# Side-chain chemistry at the interface of a minibinder and a DUF6916 domain

A protein surface that mixes hydrophobic side chains, charges and exposed backbone poses a double problem: a binder must cover the nonpolar parts while compensating any polar group that it takes out of water. The target here, a DUF6916 domain-containing protein from Hoeflea, presents such a surface to a 63-residue minibinder.

Target sequence (possibly one domain of the protein): MSADLTVEHFEPLQDRGFTVISADPAQELRLVEVERKGHGERPGGAFSLLWQSSSGAVLPQGIYTMRNEALGEFGVFIVPVGASEAGVRYEAIFA

Starting binder: MEKRYLVKIDGKEEIITENELFQIFDYIAFKFGLNLSKEEKKKNFLKNPKKYGIDIEIEEIVI

Co-folded model of the target and the binder:
Amino acid sequence: MSADLTVEHFEPLQDRGFTVISADPAQELRLVEVERKGHGERPGGAFSLLWQSSSGAVLPQGIYTMRNEALGEFGVFIVPVGASEAGVRYEAIFA
Amino acid sequence: MEKRYLVKIDGKEEIITENELFQIFDYIAFKFGLNLSKEEKKKNFLKNPKKYGIDIEIEEIVI
């Protein structure tokens, strides 16, 4: 059973792999940024996550199931926020 | 025990948990510069999501 996720769960996982297992085909993402956004109603404050895809395929915004060896499986809302030289980036916000 | 929601995002329907619904609300609140409590997010976004220009349809499924 997943606990509520906090910025402290994600900070040690920068540069680690996450698999979007609910996508077909599954997508491999690397967590490239964990950014604290300041205080809000969320315990520990708001934060954002940014992932970098290695695939050229763009996942539409939505709820996906991700898997990471440290966190197991969890649902997350991600939004494609642009392309760079390295591929597609996705953002999630916990606020 | 835990509520489920039928959501339609960009024309795609799925059934999600309340925690997942709040991840959507968190994104929207932050992007509109709103500092809302959990209860305020539910009140504002669940009842009238189109007020904020959200292309999302939400229906609570209660068993």
């Amino acid at each position: 059973m997943s606990a509520d996720l906090t910025v402290e769960h994600f900070e040690p996982l920068q540069d680690r792999g996450f698999t979007v297992i609910s996508a077909d085909p599954a997508q491999e993402l690397r967590l490239v940024e964990v950014e604290r956004k300041g205080h809000g109603e969320r315990p520990g404050g708001a934060f954002s996550l940014l992932w970098q895809s290695s695939s050229g395929a763009v996942l539409p915004q939505g709820i996906y199931t991700m898997r990471n060896e440290a966190l197991g499986e969890f649902g997350v809302f991600i939004v494609p926020v642009g392309a760079s030289e390295a591929g597609v980036r996705y953002e999630a916000i916990f606020a | 025990m835990e509520k489920r929601y039928l959501v339609k995002i960009d024309g795609k329907e799925e059934i999600i948990t309340e925690n997942e619904l709040f991840q959507i609300f968190d994104y929207i609140a932050f992007k509109f510069g709103l500092n809302l409590s959990k209860e305020e997010k539910k009140k504002n976004f669940l009842k009238n999501p189109k007020k904020y220009g959200i292309d999302i349809e939400i229906e609570e499924i209660v068993i």

All structures and binding effects here are model predictions, and experiments might show something different. Each candidate is made from the running best, initially the starting binder, and compared with it. Residues belong to the binder unless assigned to the target.

## The flanks of the target's strands

The first candidate combines p.Glu14Gln and p.Phe30Val. Glu14, in strand 2, grazes target Ile63, while Phe30, in helix 1, rests against target Lys37 and Ile93. Predicted affinity increases, and both mutations are kept. Gln14 lies against target Ile63 and hydrogen-bonds to its backbone, and Val30 retains only the Ile93 contact. The new bond may help, but the two contributions cannot be separated.

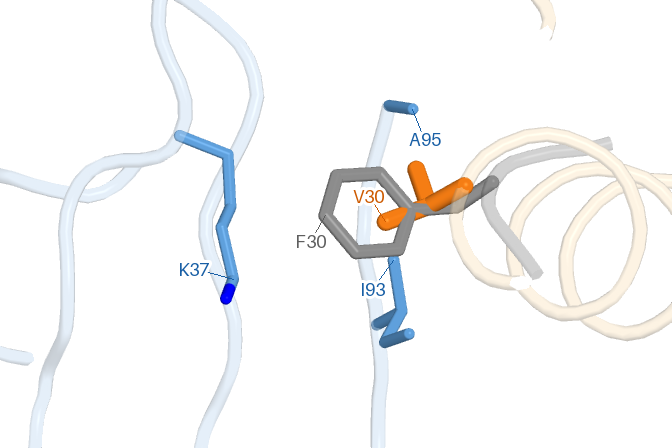
The p.Phe30Val site, with the old side chain in gray, the new one in orange, and target Lys37, Ile93 and Ala95 in blue. Each close-up shows one of several predicted models, with close polar atoms joined by dashes; a bond that most other predictions lack is treated as absent in the text.

In helix 2, p.Lys38Arg alters a residue whose backbone hydrogen-bonds to target Glu41. Predicted binding is essentially unchanged, so Lys38 stays. Arginine makes the same bond, as expected of a main-chain interaction.

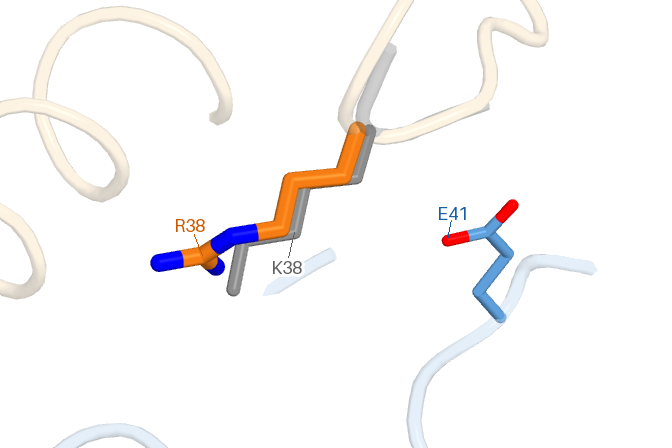
The p.Lys38Arg site beside target Glu41.

The next candidate pairs p.Ile9Asn, where strand 1 leans on target Gln61, with p.Lys41Arg, where helix 2 brushes target Ala95. It comes out behind in the prediction and is dropped. Asn9 hydrogen-bonds to the backbone of target Gln61, and Arg41 remains marginal. Although Ile54 now reaches target Phe77, Asp10 loses its bond to target Gln61 and Gln14 its packing against target Ile63, losses that may outweigh the gains.

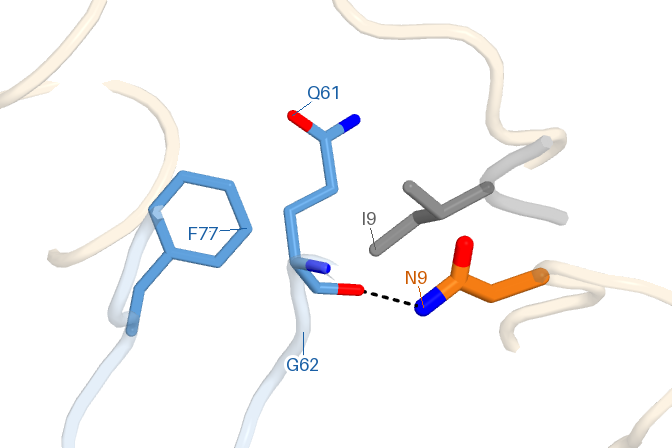
The p.Ile9Asn site with target Gln61, Gly62 and Phe77.

Mutations p.Asn19Asp and p.Ile54Tyr come together. Asn19, in helix 1, skims target Ser2 and Ala3, while loop residue Ile54 has no persistent partner on the target. Predicted binding is improved, making this the running best. Asp19 settles against target Ala3, and Tyr54 lightly touches target Gln61. These small changes do not reveal which mutation matters.

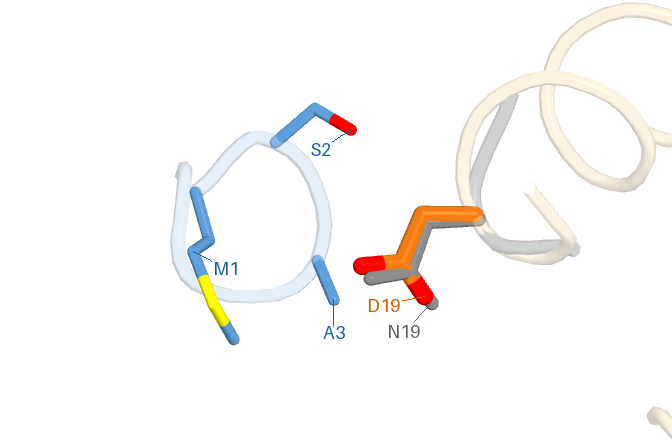
The p.Asn19Asp site with target Met1, Ser2 and Ala3.

On its own, p.Asp10Asn neutralizes a loop residue that hydrogen-bonds to target Gln61. Predicted affinity decreases, and Asp10 is retained. Asn10 bonds to the backbone of target Gln61 instead, and Gln14 loses its packing against target Ile63. The carboxylate may hold this edge of the binder in a better position.

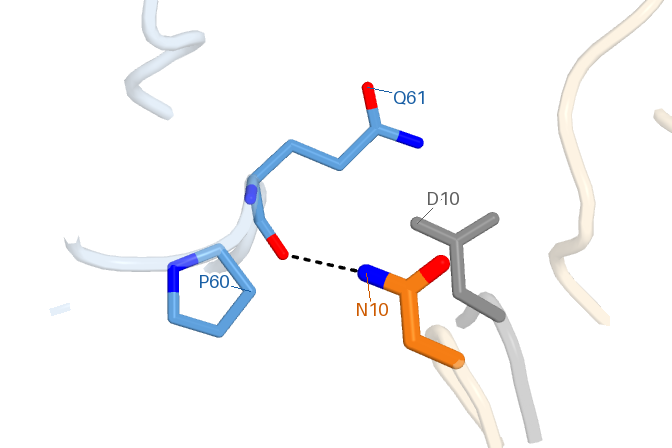
The p.Asp10Asn site with target Pro60 and Gln61.

## Helix 1 and the surface around target Glu91

The mutation p.Tyr27Trp enlarges a helix 1 residue that lies across target Phe77, Val79, Glu91 and Ile93 and hydrogen-bonds to that glutamate. The candidate comes out behind in the prediction and is set aside. Trp27 covers the same residues and Asp26 gains contact with target Ile93, but the hydrogen bond disappears. The indole probably cannot place its donor where the tyrosine hydroxyl sits.

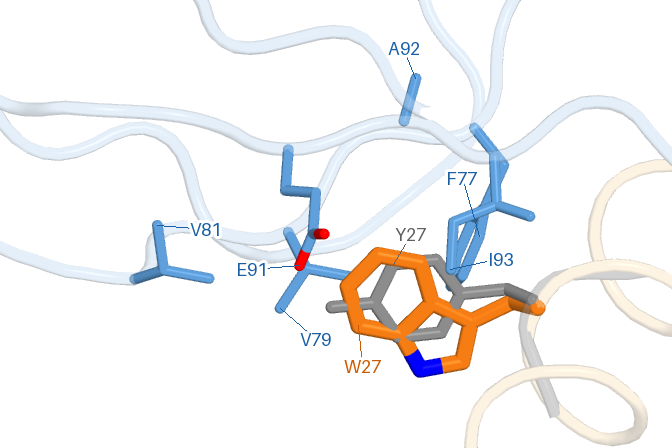
The p.Tyr27Trp site with target Phe77, Val79, Glu91 and Ile93.

Another candidate replaces the same tyrosine through p.Tyr27Asp and adds p.Asn35Arg at a loop residue touching target His39. Predicted binding is greatly reduced, and neither mutation is kept. The binder adopts a different pose, in which neither new residue holds a lasting contact with the target. A short carboxylate plausibly suits neither the hydrophobic patch nor target Glu91, although Arg35 may share responsibility.

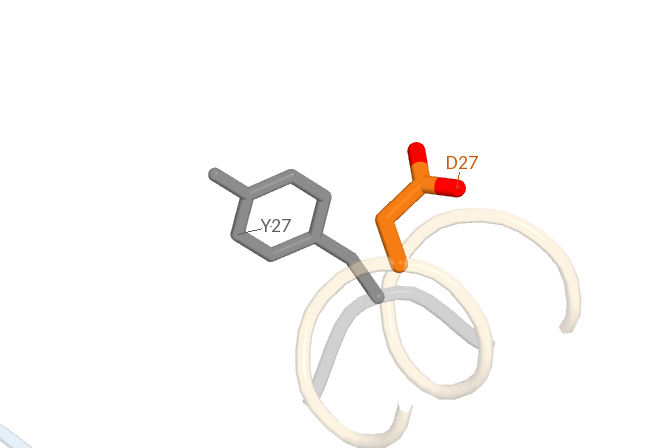
The p.Tyr27Asp site, with the old binder superimposed on the new pose.

With p.Asp10Met and p.Tyr27Met, methionines replace the hydrogen-bond partners of target Gln61 and Glu91. Predicted affinity decreases sharply, and the running best stands. Met10 rests against target Gln61, Met27 covers target Phe77, Val79, Ala92 and Ile93, and Ile9 reaches target Gly62. Both hydrogen bonds are gone, however, and Lys31 leaves target Ile93. Nonpolar contact appears to be a poor substitute for these polar pairings.

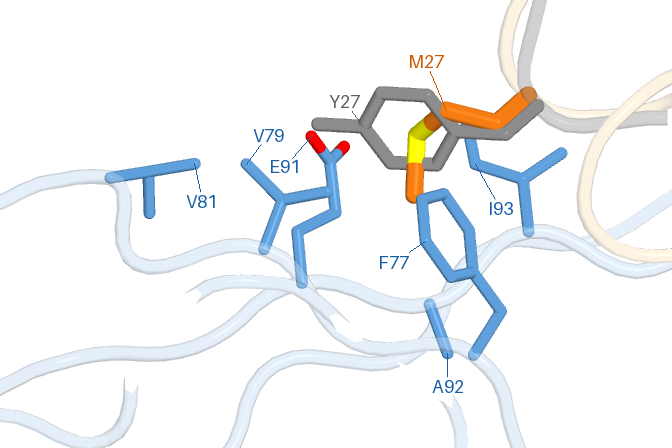
The p.Tyr27Met site with target Phe77, Val79, Glu91, Ala92 and Ile93.

The pair p.Tyr27Phe and p.Lys31Glu alters both partners of target Glu91: the tyrosine hydrogen-bonds to it, while the lysine forms a salt bridge and also touches target Ile93. Predicted binding is reduced, so both originals stay. Phe27 preserves the ring packing and adds target Ala92 but lacks the hydroxyl, and Glu31 brings a like charge near target Glu91. Either could explain the loss. Further away, Asp19 releases target Ala3, and Gln23 loses hydrogen bonds to target Ser2 and Gly75.

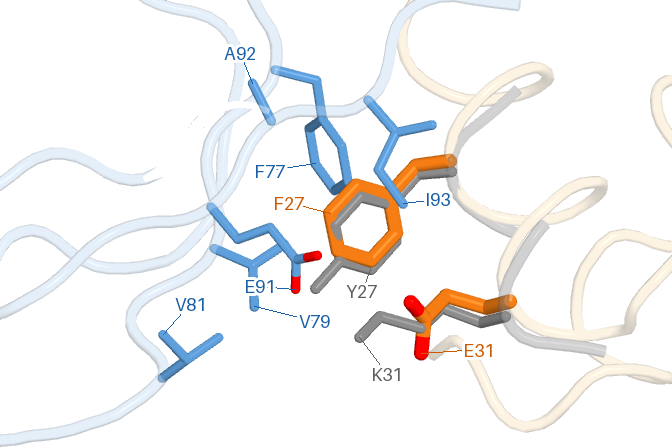
The p.Tyr27Phe and p.Lys31Glu sites with target Phe77, Val79, Glu91 and Ile93.

Arginines enter helix 1 through p.Glu20Arg, at a residue lying against target Ile63 and Gly75, and p.Tyr27Arg, at the ring beside target Glu91. This candidate comes out far behind in the prediction and is discarded. Its placement is too uncertain for contacts to be assigned, so they offer no explanation.

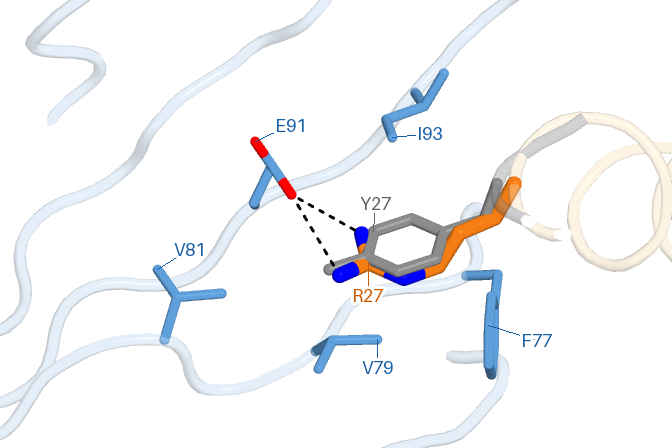
The p.Tyr27Arg site with target Phe77, Val79, Glu91 and Ile93.

## The rim and the adjoining scaffold

Two starting residues return with p.Val30Phe and p.Tyr54Ile. Val30 touches target Ile93, and Tyr54 grazes target Gln61. Predicted affinity decreases, so the reversions are rejected. Phe30 spreads over target Lys37, His39 and Ile93, Ile54 makes no stable target contact, and the backbone bond from Lys38 to target Glu41 is lost. The bulky ring may disturb that neighboring bond, though its effect is not isolated.

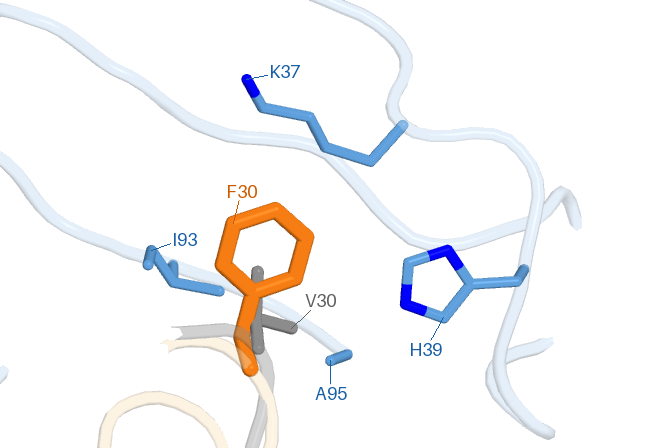
The p.Val30Phe site with target Lys37, His39, Ile93 and Ala95.

The mutation p.Pro49Ile changes a loop residue with no sustained target contact. It comes out ahead in the prediction and joins the running best. Ile49 does not engage the target either, so contacts leave the gain unexplained; releasing proline's backbone constraint is one possibility.

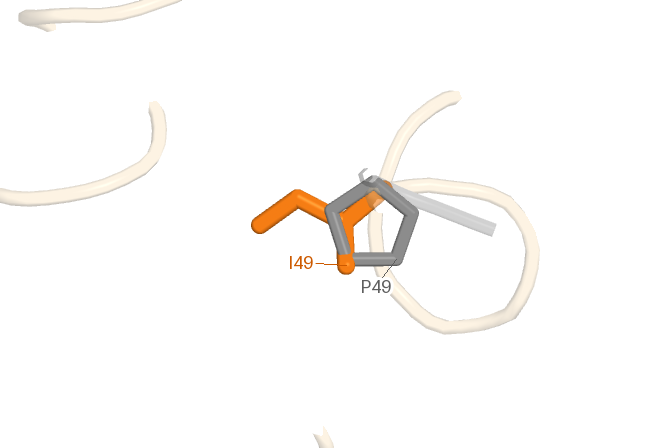
The p.Pro49Ile site in the binder.

Next, p.Asp10Asn and p.Asp19Asn neutralize the partner of target Gln61 and a residue brushing target Met1, Ser2 and Ala3. Predicted binding is reduced, and both aspartates remain. Asn10 touches target Pro60 and bonds to the backbone of target Gln61, while Asn19 touches target Ala3 and bonds to its backbone. Gln14 again loses its packing against target Ile63, so Asn10, already unfavorable alone, may account for the result.

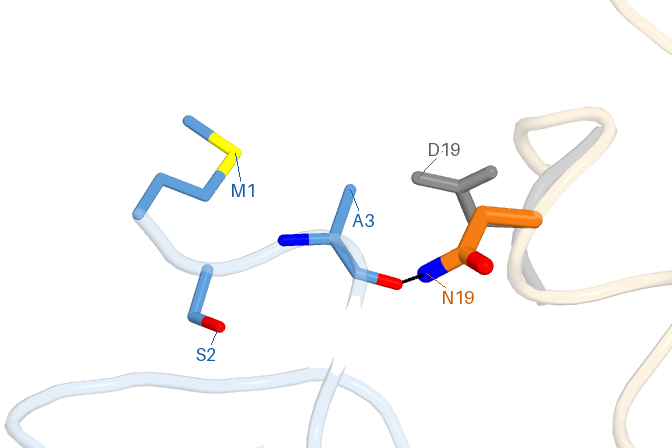
The p.Asp19Asn site with target Met1, Ser2 and Ala3.

A further candidate combines p.Ile28Val, at a helix 1 position without a regular target partner, with p.Lys38Arg, at the backbone link to target Glu41. Predicted affinity increases, and both are carried forward. Neither position changes its target contacts. Since Arg38 alone is neutral in an earlier background, an effect of Val28 within the binder is plausible but unproven.

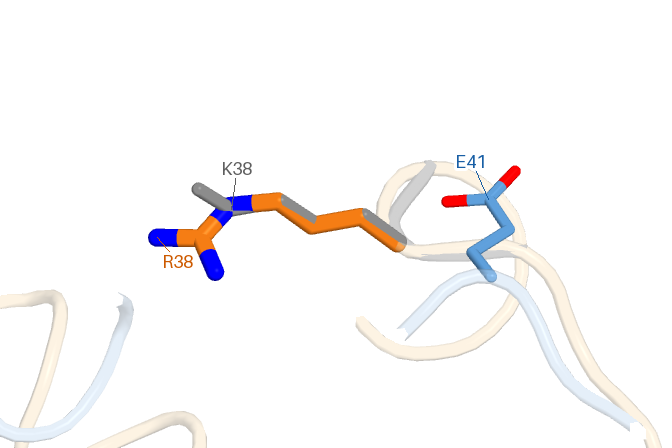
The p.Lys38Arg site with target Glu41.

## Along helix 1 and its neighbors

The mutations p.Ile24Val and p.Arg38Phe affect a helix 1 residue spanning target Ile63 and Phe77, and the backbone partner of target Glu41. Predicted binding is strongly reduced, and the pair is dropped. Phe38 keeps the backbone bond, but Val24 reaches only target Phe77. Gln23 gains bonds to the target backbone and Tyr54 settles against target Gln61, while Ile9, Gln23 and Tyr27 each lose a packing contact. The shorter side chain may underfill the hydrophobic interface, although Phe38 could also contribute.

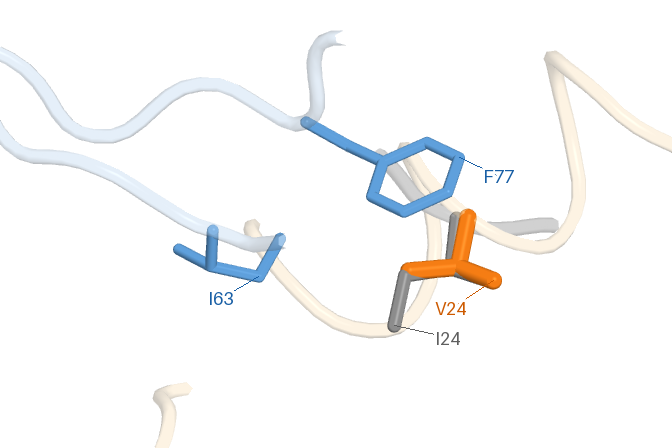
The p.Ile24Val site with target Ile63 and Phe77.

Together, p.Ile9Met and p.Gln23Lys replace a residue against target Gln61 and one against target Ser2 and Phe94. The candidate comes out far behind in the prediction and is not kept. Met9 extends to target Gly62 and Phe77, and Lys23 shifts to target Ile63 and Gly75, bonding to the glycine's backbone. Glu20 loses target Gly75, and Asp26 loses both target Phe94 and its salt bridge to target Arg42. The new contacts seem to displace more useful ones.

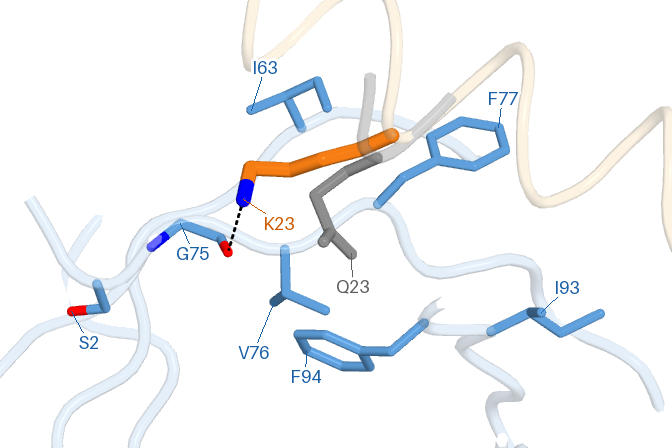
The p.Gln23Lys site with target Ser2, Ile63, Gly75 and Phe94.

The pair p.Phe32Leu and p.Leu46Met alters residues in helices 1 and 2 that have no consistent target contact. Predicted binding is about the same, and the running best stands. Neither replacement engages the target, and Tyr27 loses its contact with target Ala92 at no evident cost.

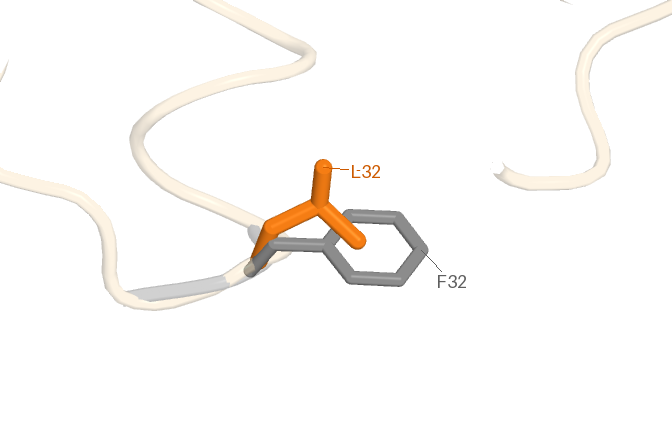
The p.Phe32Leu site in the binder.

## The interface as a whole

The best design overall carries p.Glu14Gln, p.Asn19Asp, p.Ile28Val, p.Phe30Val, p.Lys38Arg, p.Pro49Ile and p.Ile54Tyr. It comes out far ahead of the starting binder in the prediction, with a confidently modelled interface.

Final binder: MEKRYLVKIDGKEQIITEDELFQIFDYVAVKFGLNLSREEKKKNFLKNIKKYGYDIEIEEIVI

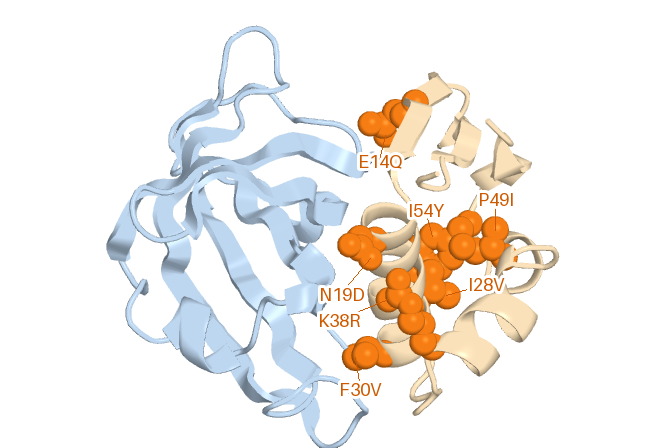
The final complex, with the target in pale blue, the binder in pale orange, and side chains that differ from the start as orange spheres.

The predictions favor a helix that covers the target's hydrophobic strands while pairing with the charges beside them. Position 27 is best served by tyrosine, whose ring covers target Phe77, Val79 and Ile93 and whose hydroxyl bonds to target Glu91. On evidence from paired mutations, they also favor a positive Lys31 beside that glutamate and a hydrophobic Ile24 long enough to span target Ile63 and Phe77. Asp26, never itself mutated, supplies the salt bridge to target Arg42.

At the edges, the predictions favor Asp10 against target Gln61. Gln14 at target Ile63, Asp19 at target Ala3, a compact Val30 and Tyr54 are supported only in combination, whereas Ile49 helps by itself without a steady hold on the target. The changes to avoid are those that remove the partners of target Glu91, place negative charge beside it, neutralize Asp10, or add contacts at the expense of existing polar pairs.